# Mutating a minibinder against adenylate kinase

The target is adenylate kinase from Candidatus Shapirobacteria.

Target sequence: MSLNLFIIGPSGSGKSTQAKLIAQKYQLTHFSMGQLLRDEIATNSKLGLDAKKSVDQGTPVPDEIVLPILSQKLISLDNKNFIIDGFPRLVQQGHYIDRFLIDKGQQTSLLIHLLVDFLEIVRRRQLAGKDFQAEDQDRSDNTPKAIANRQKILYESNVNPILDYYRNQNKLFEIDGNRPIIN

Starting binder sequence: MKGILRIIRKLAREHPDKEVREMAKSVIALYKSVKNNPKATPDELDDAKWQLFELLFYVKALEQ

A model of the two together, with the target as the first chain:
């Protein structure tokens, strides 16, 4: 029985640490999509050179580049027993990889979503700084609580389509970042 | 990254919705805090960069 996992969470959630613990416990291959992209860029392959153009321009790397790079990695793992952090970041990426895995006789087992305290993240990063005030046309309420609420709204608006897609398949598993990872 | 930061700074100064302006200020500050942290991993920097894109997607969604 294979175990094929995605783990997502907001910036500062500790998802890579959790992914490594889960991978160790369940004998999975852990990797991040960001590291796959950086590795491809470093080889100067055609996909890597194309990905570097988006990175240099500050635009998202297109799915026409991301998805083949990921598929190559999955094929090298026999398409099973992995945990990926940093993917999917858009719901259509989830659609594509689910179809890819089905064509290989596999499936996504779960999407793991780390729940976080955004206020703790904001305070830990000391985001109430001078850069806010220098660019402020109106004096803003840049308290840690206000910043945390805005970060939460922004994150959820972008992640909710992904969560809904996997929830509708009964494949969404949400964990509190303070709870023990699967025993 | 210079190009997307210019766009987001413009949102922070000029967008008619105050909450969009505040969100733009917040994502810039978060990105800078991670970029300037010598202990930040490349993946942590990638997450911070992705938040910049999330703001652009959010603003586009408000326009319907």
């Amino acid at each position: 029985m294979s175990l094929n996992l995605f783990i997502i969470g907001p910036s500062g959630s500790g998802k890579s640490t959790q992914a490594k613990l889960i991978a160790q416990k369940y004998q999975l291959t852990h990797f991040s999509m960001g590291q796959l992209l950086r590795d491809e860029i470093a080889t100067n392959s055609k996909l890597g050179l194309d990905a570097k153009k988006s990175v240099d321009q500050g635009t998202p790397v297109p799915d026409e580049i991301v998805l083949p790079i990921l598929s190559q990695k999955l094929i090298s793992l026999d398409n099973k027993n992995f945990i990926i952090d940093g993917f999917p970041r858009l719901v259509q990426q989830g659609h594509y990889i689910d179809r890819f895995l089905i064509d290989k006789g596999q499936q996504t087992s779960l999407l793991i979503h780390l729940l976080v305290d955004f206020l703790e993240i904001v305070r830990r990063r000391q985001l109430a700084g001078k850069d806010f005030q220098a660019e402020d046309q109106d004096r803003s309420d840049n308290t840690p609580k206000a910043i945390a609420n805005r970060q939460k709204i922004l994150y959820e608006s972008n992640v909710n389509p992904i969560l809904d897609y996997y929830r509708n398949q009964n494949k969404l598993f949400e964990i509190d970042g303070n709870r023990p990872i699967i025993n | 990254m210079k190009g997307i930061l210019r766009i987001i700074r413009k949102l922070a100064r000029e967008h008619p919705d105050k909450e969009v302006r505040e969100m733009a200020k917040s994502v810039i500050a978060l990105y800078k805090s991670v970029k300037n942290n010598p202990k930040a991993t490349p993946d942590e920097l990638d997450d911070a960069k992705w938040q910049l894109f999330e703001l652009l997607f959010y603003v586009k969604a408000l326009e319907q």

Every structure and outcome here reflects how a computational model sees the interface, and none is a laboratory measurement.

## Met1Asn

Met1Asn is predicted to diminish binding sharply, so the starting design remains the current lead. The binder's N-terminal methionine only grazes target residues Val55 to Gly58, and asparagine finds no lasting partner. Elsewhere, binder Gln51 and Glu54 stop packing against target Ser11 and Leu154, respectively. These modest changes do not readily explain so large an effect.

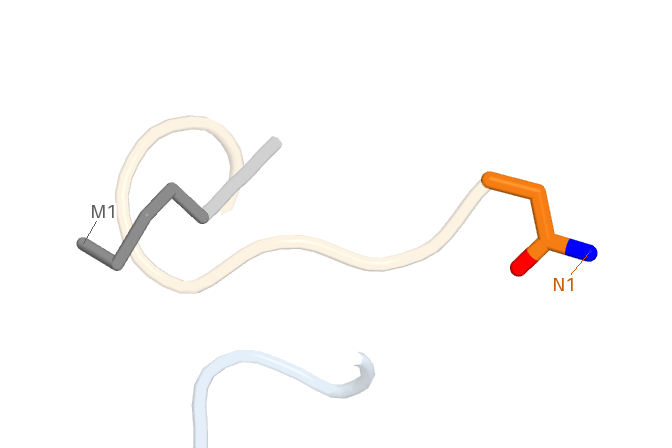
Met1Asn, with the old binder overlaid on the new pose and no target residue near enough to draw; close-ups show old side chains in gray, new ones in orange and target residues in blue. In every panel, a dashed line is a polar contact in that particular model; the discussion ignores those that don't recur across predictions.

## Arg9Val + Glu19Asp

Together, Arg9Val + Glu19Asp are predicted to diminish binding, and neither is kept. Binder position 9, in helix 1, has no stable target contact with either side chain. In helix 2, Glu19 forms a salt bridge with target Arg150, which the shorter aspartate hardly reaches. Losing that charge pair is a plausible cause, although the two mutations are not tested separately.

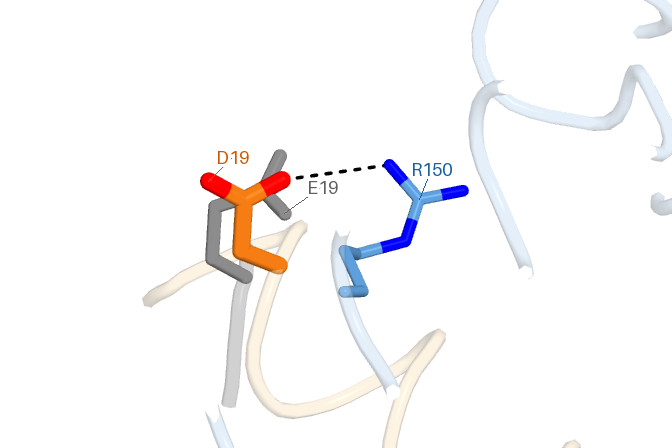
Glu19Asp beside target Arg150.

## Lys32Glu

Lys32Glu leaves predicted binding about the same and is not carried forward. Neither residue at this helix 2 position engages the target, which may be why a charge reversal is tolerated. Binder Lys18 gains a salt bridge with target Asp141, while binder Gln51 and Phe57 lose their packing against target Ser11 and Leu90. Contacts can evidently shift with little net effect.

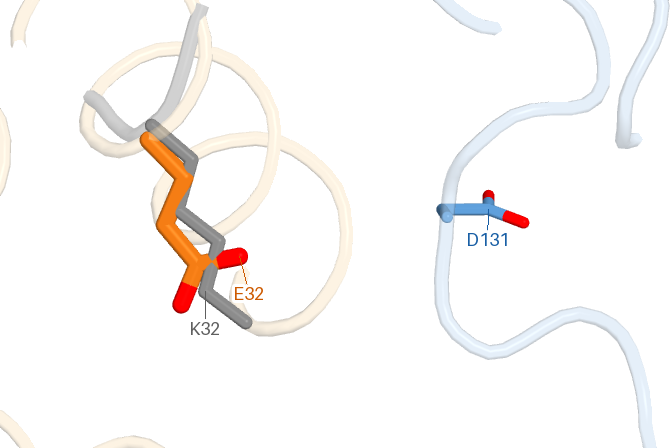
Lys32Glu with target Asp131.

## Leu30Ile + Asp47Glu

The mutant Leu30Ile + Asp47Glu is predicted to bind much like the current lead, which stays in place. In helix 2, isoleucine rests against target Gln151 just as leucine does. In helix 3, glutamate preserves the aspartate's contact with target Ser11 and its salt bridges with target Lys15 and Arg89. This basic site appears to accept an acidic side chain of either length.

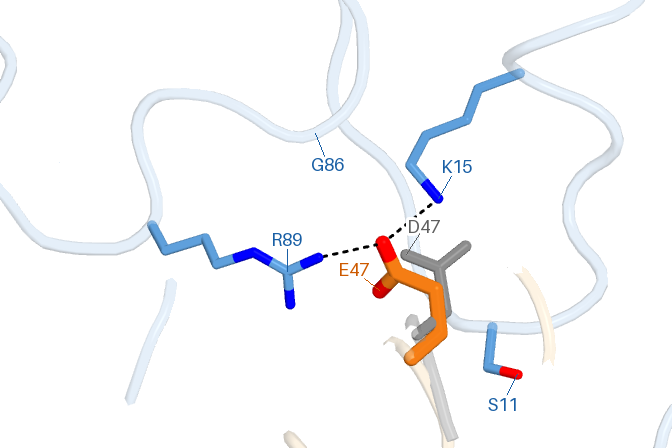
Asp47Glu among target Ser11, Lys15, Gly86 and Arg89.

## Lys25Ala + Trp50Glu

Lys25Ala + Trp50Glu is predicted to diminish binding greatly and is set aside. Binder position 25, in helix 2, only brushes a target loop before and after. Trp50, in helix 3, lies against target Pro60, Arg89 and Leu90, whereas glutamate retains only the Arg89 contact. A carboxylate cannot cover nonpolar surface as an indole ring does, so Trp50Glu is the likelier cause, though it is not isolated. Target Arg150 also trades binder Glu19 for Glu22 and Ser26.

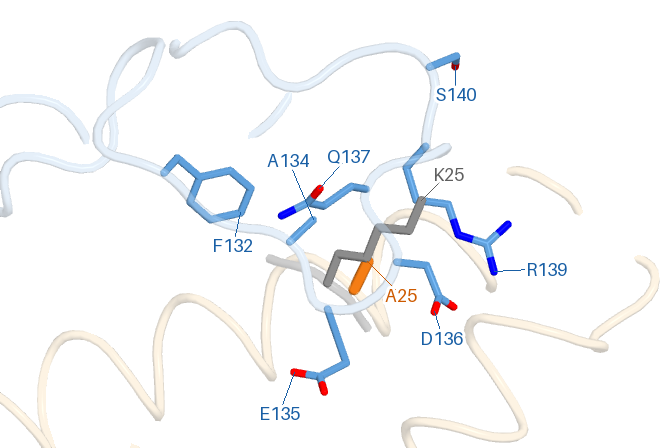
Lys25Ala near target Phe132, Ala134, Glu135 and Ser140.

## Ile4Asn

With Ile4Asn, predicted binding is essentially unchanged, and the current lead stands. The helix 1 isoleucine skims target Gly58, while the asparagine amide forms a hydrogen bond to that residue's backbone. Binder Phe57 loses contact with target Leu90. A new hydrogen bond may yield little because both partners must give up bonds to water to make it.

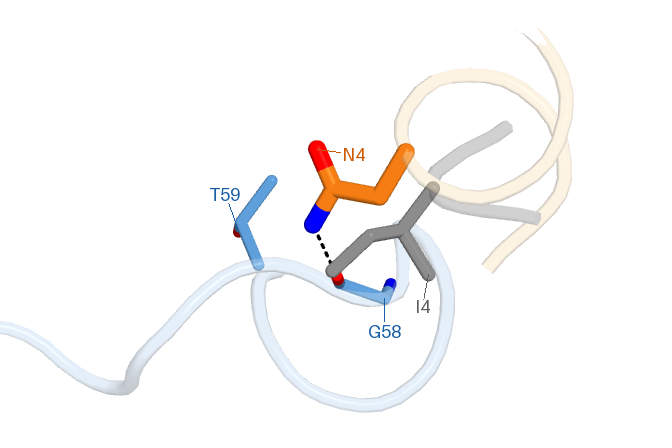
Ile4Asn beside target Gly58 and Thr59.

## Ala48Leu + Phe57Met

Combining Ala48Leu + Phe57Met is predicted to diminish binding severely, and both helix 3 mutations are dropped. In the current lead, Ala48 lightly touches target Ser11, and Phe57 sits against target Leu90. The mutant cannot be placed reliably on the target, so its contacts are unknown. Since the Phe57 contact also disappears in neutral mutants, crowding by the larger Leu48 is a reasonable but untested explanation.

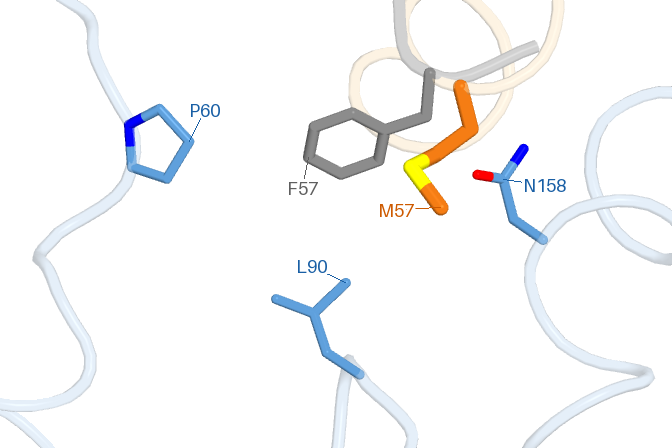
Phe57Met overlaid on the earlier pose, with target Pro60, Leu90 and Asn158.

## Ala29Gly + Tyr58Leu

Ala29Gly + Tyr58Leu is predicted to diminish binding steeply and is not retained. Binder Ala29, in helix 2, meets target Phe132, while Tyr58, in helix 3, spreads across target Ile153, Leu154 and Ser157. No dependable bound arrangement emerges for the mutant. Glycine removes a methyl group and tends to loosen helices, and leucine offers less surface than tyrosine, so either could contribute.

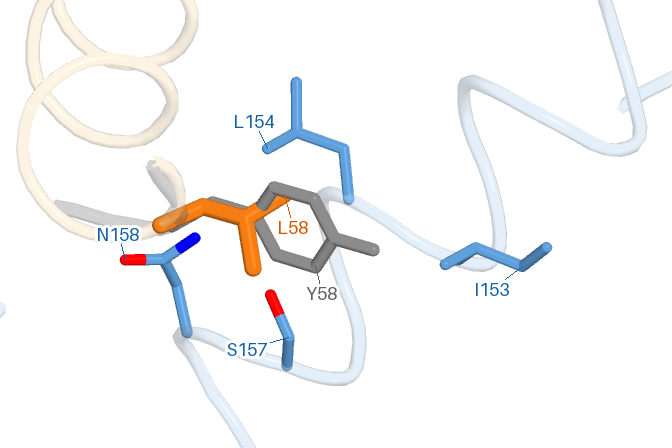
Tyr58Leu overlaid on the earlier pose, with target Ile153, Leu154, Ser157 and Asn158.

## Lys18Arg + Glu19Arg

The helix 2 pair Lys18Arg + Glu19Arg is predicted to diminish binding, leaving the current lead unchanged. Arg18 makes a salt bridge with target Asp141 where lysine has no regular partner. Arg19, however, loses the glutamate's bridge to target Arg150, which instead forms a hydrogen bond with binder Ser26. As with Glu19Asp, the result suggests a cost to leaving Arg150 without an acidic partner.

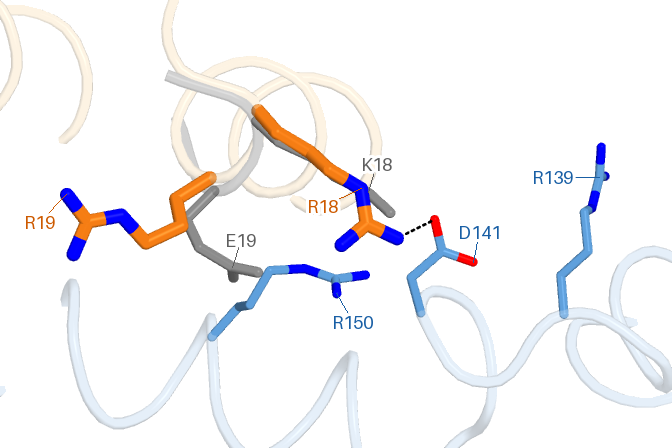
Lys18Arg + Glu19Arg with target Arg139, Asp141 and Arg150.

## Ser26Asp

Ser26Asp is predicted to boost binding, and this mutant becomes the current lead. The helix 2 serine makes only glancing contact with target Phe132, Ile147 and Gln151. Aspartate packs against Ile147 and forms a salt bridge with target Arg150.

The gain comes even though binder Glu19 gives up its own bridge to Arg150, and binder Gln51 and Phe57 lose their packing. Position 26 therefore seems the better place from which to pair with this arginine, perhaps because a short side chain there supplies both charge and close contact.

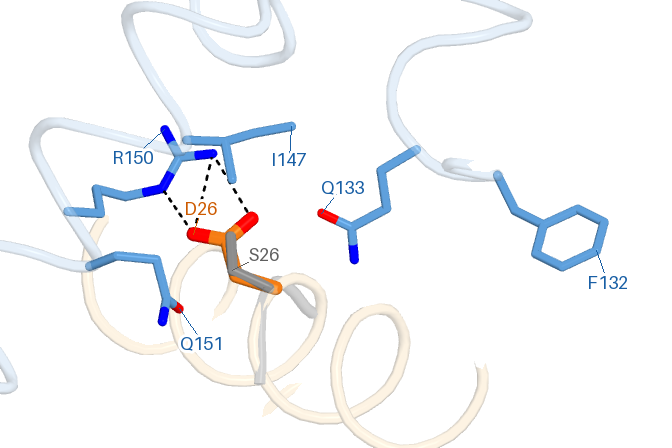
Ser26Asp among target Phe132, Ile147, Arg150 and Gln151.

## Met1Glu + Asp43Thr

Introduced into the new lead, Met1Glu + Asp43Thr is predicted to diminish binding drastically and is discarded. Binder Met1 grazes target Asp56 to Gly58. Asp43, in helix 3, forms a hydrogen bond with target Ser32 and a salt bridge with target Arg38, despite the like charge of nearby target Asp85. The mutant's placement is too uncertain to assign contacts. Threonine cannot make the salt bridge, but replacing Met1 with asparagine is very costly on its own, so either position may be responsible.

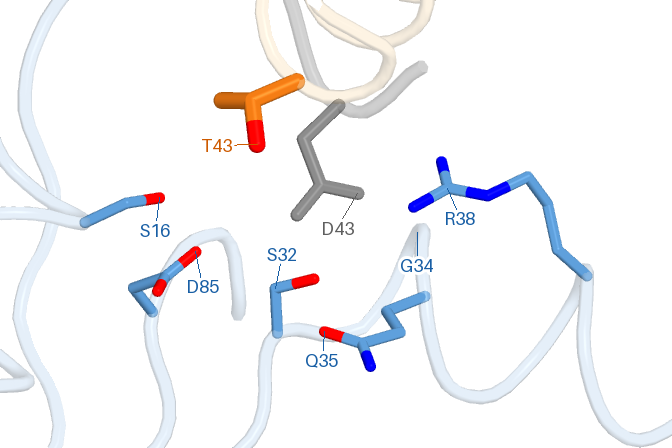
Asp43Thr overlaid on the earlier pose, with target Ser32, Arg38 and Asp85.

## Glu22Asp + Asp26Asn

Glu22Asp + Asp26Asn is predicted to diminish binding, so neither helix 2 mutation is adopted. Asn26 still touches target Ile147 but offers target Arg150 a hydrogen bond in place of a salt bridge. Shortening binder residue 22 moves its salt bridge from target Arg139 to Arg150 and puts it near the like charge of target Asp141. Binder Glu19 also pairs with Arg150 again. These bridges apparently do not substitute for a charge at position 26, although Asp22 may carry its own cost.

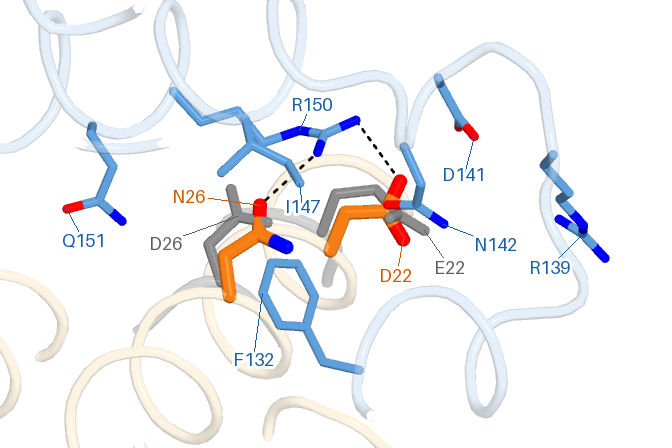
Glu22Asp + Asp26Asn with target Arg139, Asp141, Ile147 and Arg150.

## Glu22Gly + Leu30Ile

The combination Glu22Gly + Leu30Ile is predicted to boost binding, and both mutations join Asp26 in the current lead. Glycine gives up the salt bridge with target Arg139 and nearly all contact with target Arg150. Ile30 keeps the leucine's contact with target Gln151 and exchanges target Arg125 for Phe132, while binder Met23 extends its packing to target Leu154.

Better nonpolar contact along helix 2 may outweigh the lost charge pair. Neither mutation can take sole credit, especially as Leu30Ile also appears in an earlier neutral pair.

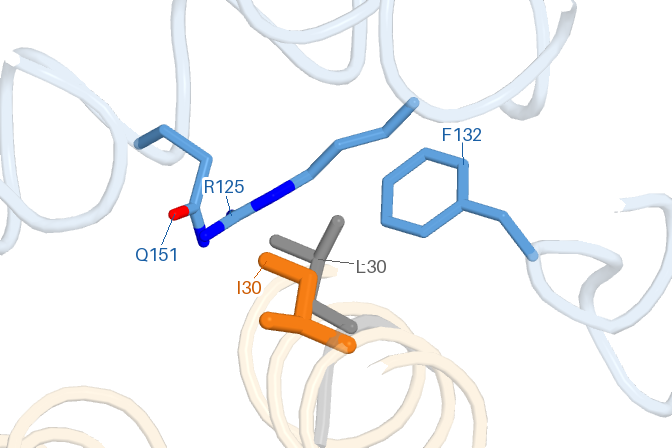
Leu30Ile among target Arg125, Phe132 and Gln151.

## Met23Arg + Asp26Ile

Met23Arg + Asp26Ile is predicted to diminish binding by a wide margin and is not kept. Binder Met23 lies against target Arg150, Ile153 and Leu154, and binder Asp26 touches target Ile147 while pairing with Arg150. The mutant has no trustworthy modelled pose. A likely difficulty is that it brings positive charge to a largely nonpolar patch beside Arg150 while removing that arginine's acidic partner.

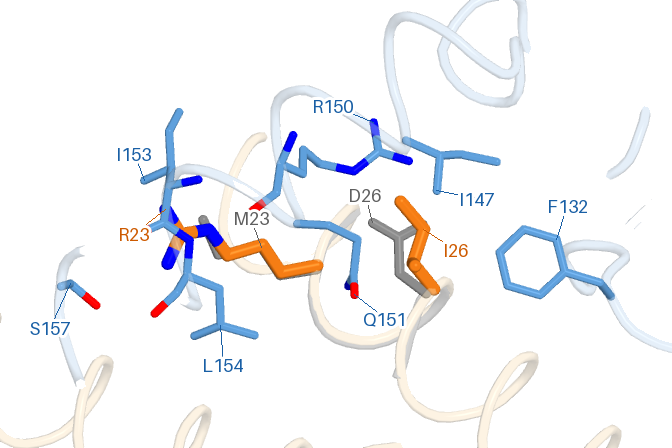
Met23Arg + Asp26Ile overlaid on the earlier pose, with target Ile147, Arg150, Ile153 and Leu154.

## Val27Leu + Asp47Tyr

Made together, Val27Leu + Asp47Tyr are predicted to diminish binding heavily, and the current lead holds. In helix 2, Leu27 packs against target Leu154, which valine scarcely reaches. Tyr47 contacts target Pro10 and Ser11 but forfeits the salt bridges to target Lys15 and Arg89. Binder Asp46 switches from target Arg38 to Arg89, and binder Trp50 leaves target Pro60. Given the tolerance for glutamate at position 47, lost charge or aromatic bulk probably matters, though Leu27 may contribute.

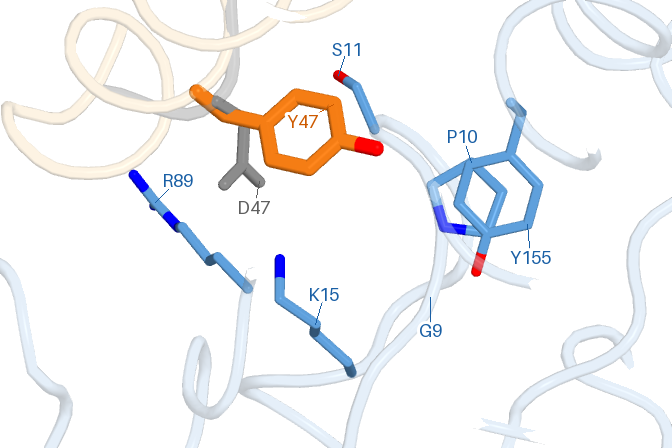
Asp47Tyr among target Pro10, Ser11, Lys15 and Arg89.

## Lys25Arg

Lys25Arg makes little difference to predicted binding and is not adopted. The binder's lysine sits near the like charge of target Arg139. Arginine reaches target Phe132 and Gln137 and forms a salt bridge with target Asp141, while binder Ile30 adds contact with target Leu127. The arginine also approaches target Arg150, so repulsion may offset these gains.

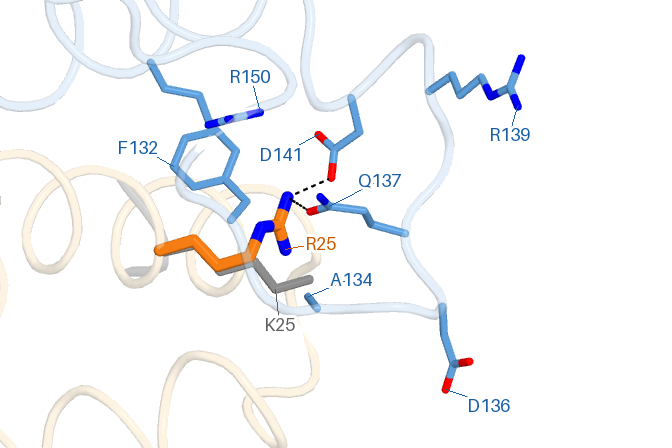
Lys25Arg with target Phe132, Gln137, Arg139, Asp141 and Arg150.

## Gly22Ser + Gln51Ile

For Gly22Ser + Gln51Ile, predicted binding stays roughly level, and the current lead is retained. Ser22 rests against target Arg150 more fully than glycine does. In helix 3, Ile51 trades the glutamine's hydrogen bond with target Gln151 for packing against target Serine 11, and binder Met23 loses target Leu154. The changes may each be minor, or they may cancel.

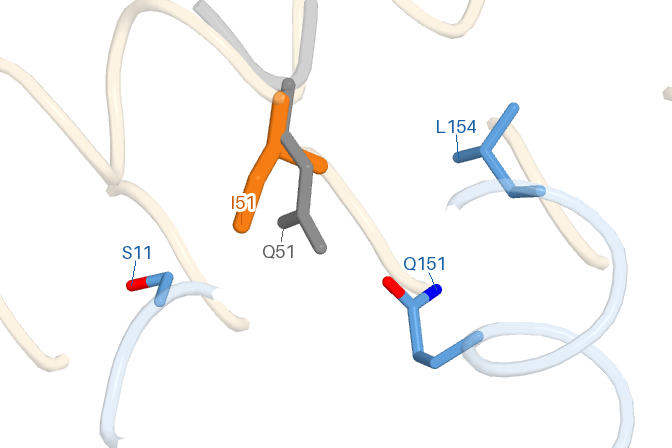
Gln51Ile among target Ser11, Gln151 and Leu154.

## Glu22Gly + Ser26Asp + Leu30Ile

The best design overall carries Glu22Gly + Ser26Asp + Leu30Ile, all in helix 2. Together they are predicted to boost binding greatly over the starting design, and the interface is modelled with confidence.

Final binder sequence: MKGILRIIRKLAREHPDKEVRGMAKDVIAIYKSVKNNPKATPDELDDAKWQLFELLFYVKALEQ

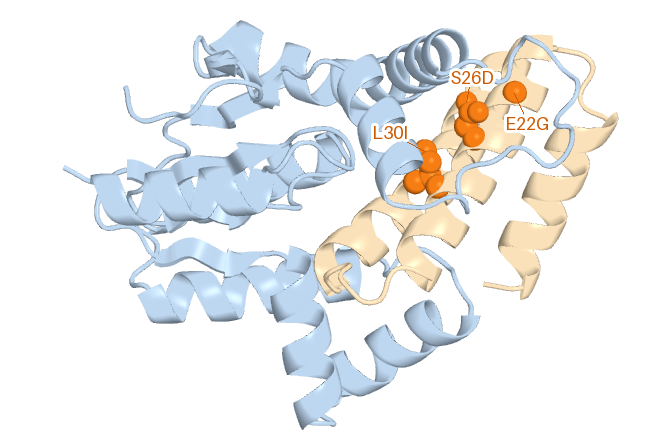
The final complex, with the target pale blue, the binder pale orange and the side chains that differ from the start as orange spheres.

## What this target wants from a binder

The predictions favor acidic side chains placed precisely against the target's basic residues. The clearest case is aspartate at binder position 26, paired with target Arg150. In helix 3, either aspartate or glutamate at 47 suits target Lys15 and Arg89, while Asp43 and Asp46 engage target Arg38.

They also favor nonpolar surface around these charges. Binder Trp50 and Phe53 cover the region of target Pro60, binder Met23, Leu55 and Tyr58 gather around target Leu154, and binder Ala29 and Ile30 meet target Phe132. Binder position 22 can be small and uncharged, and positions 4, 32 and 51 tolerate the replacements tried.

The predictions disfavor removing the acids at binder positions 26, 43 and 47, shrinking the aromatics at 50 and 58, charging position 23, enlarging Ala48 or replacing Met1. Most of these cautions rest on paired mutations and remain inferences, while the sensitivity at Met1 has no clear explanation in the contacts.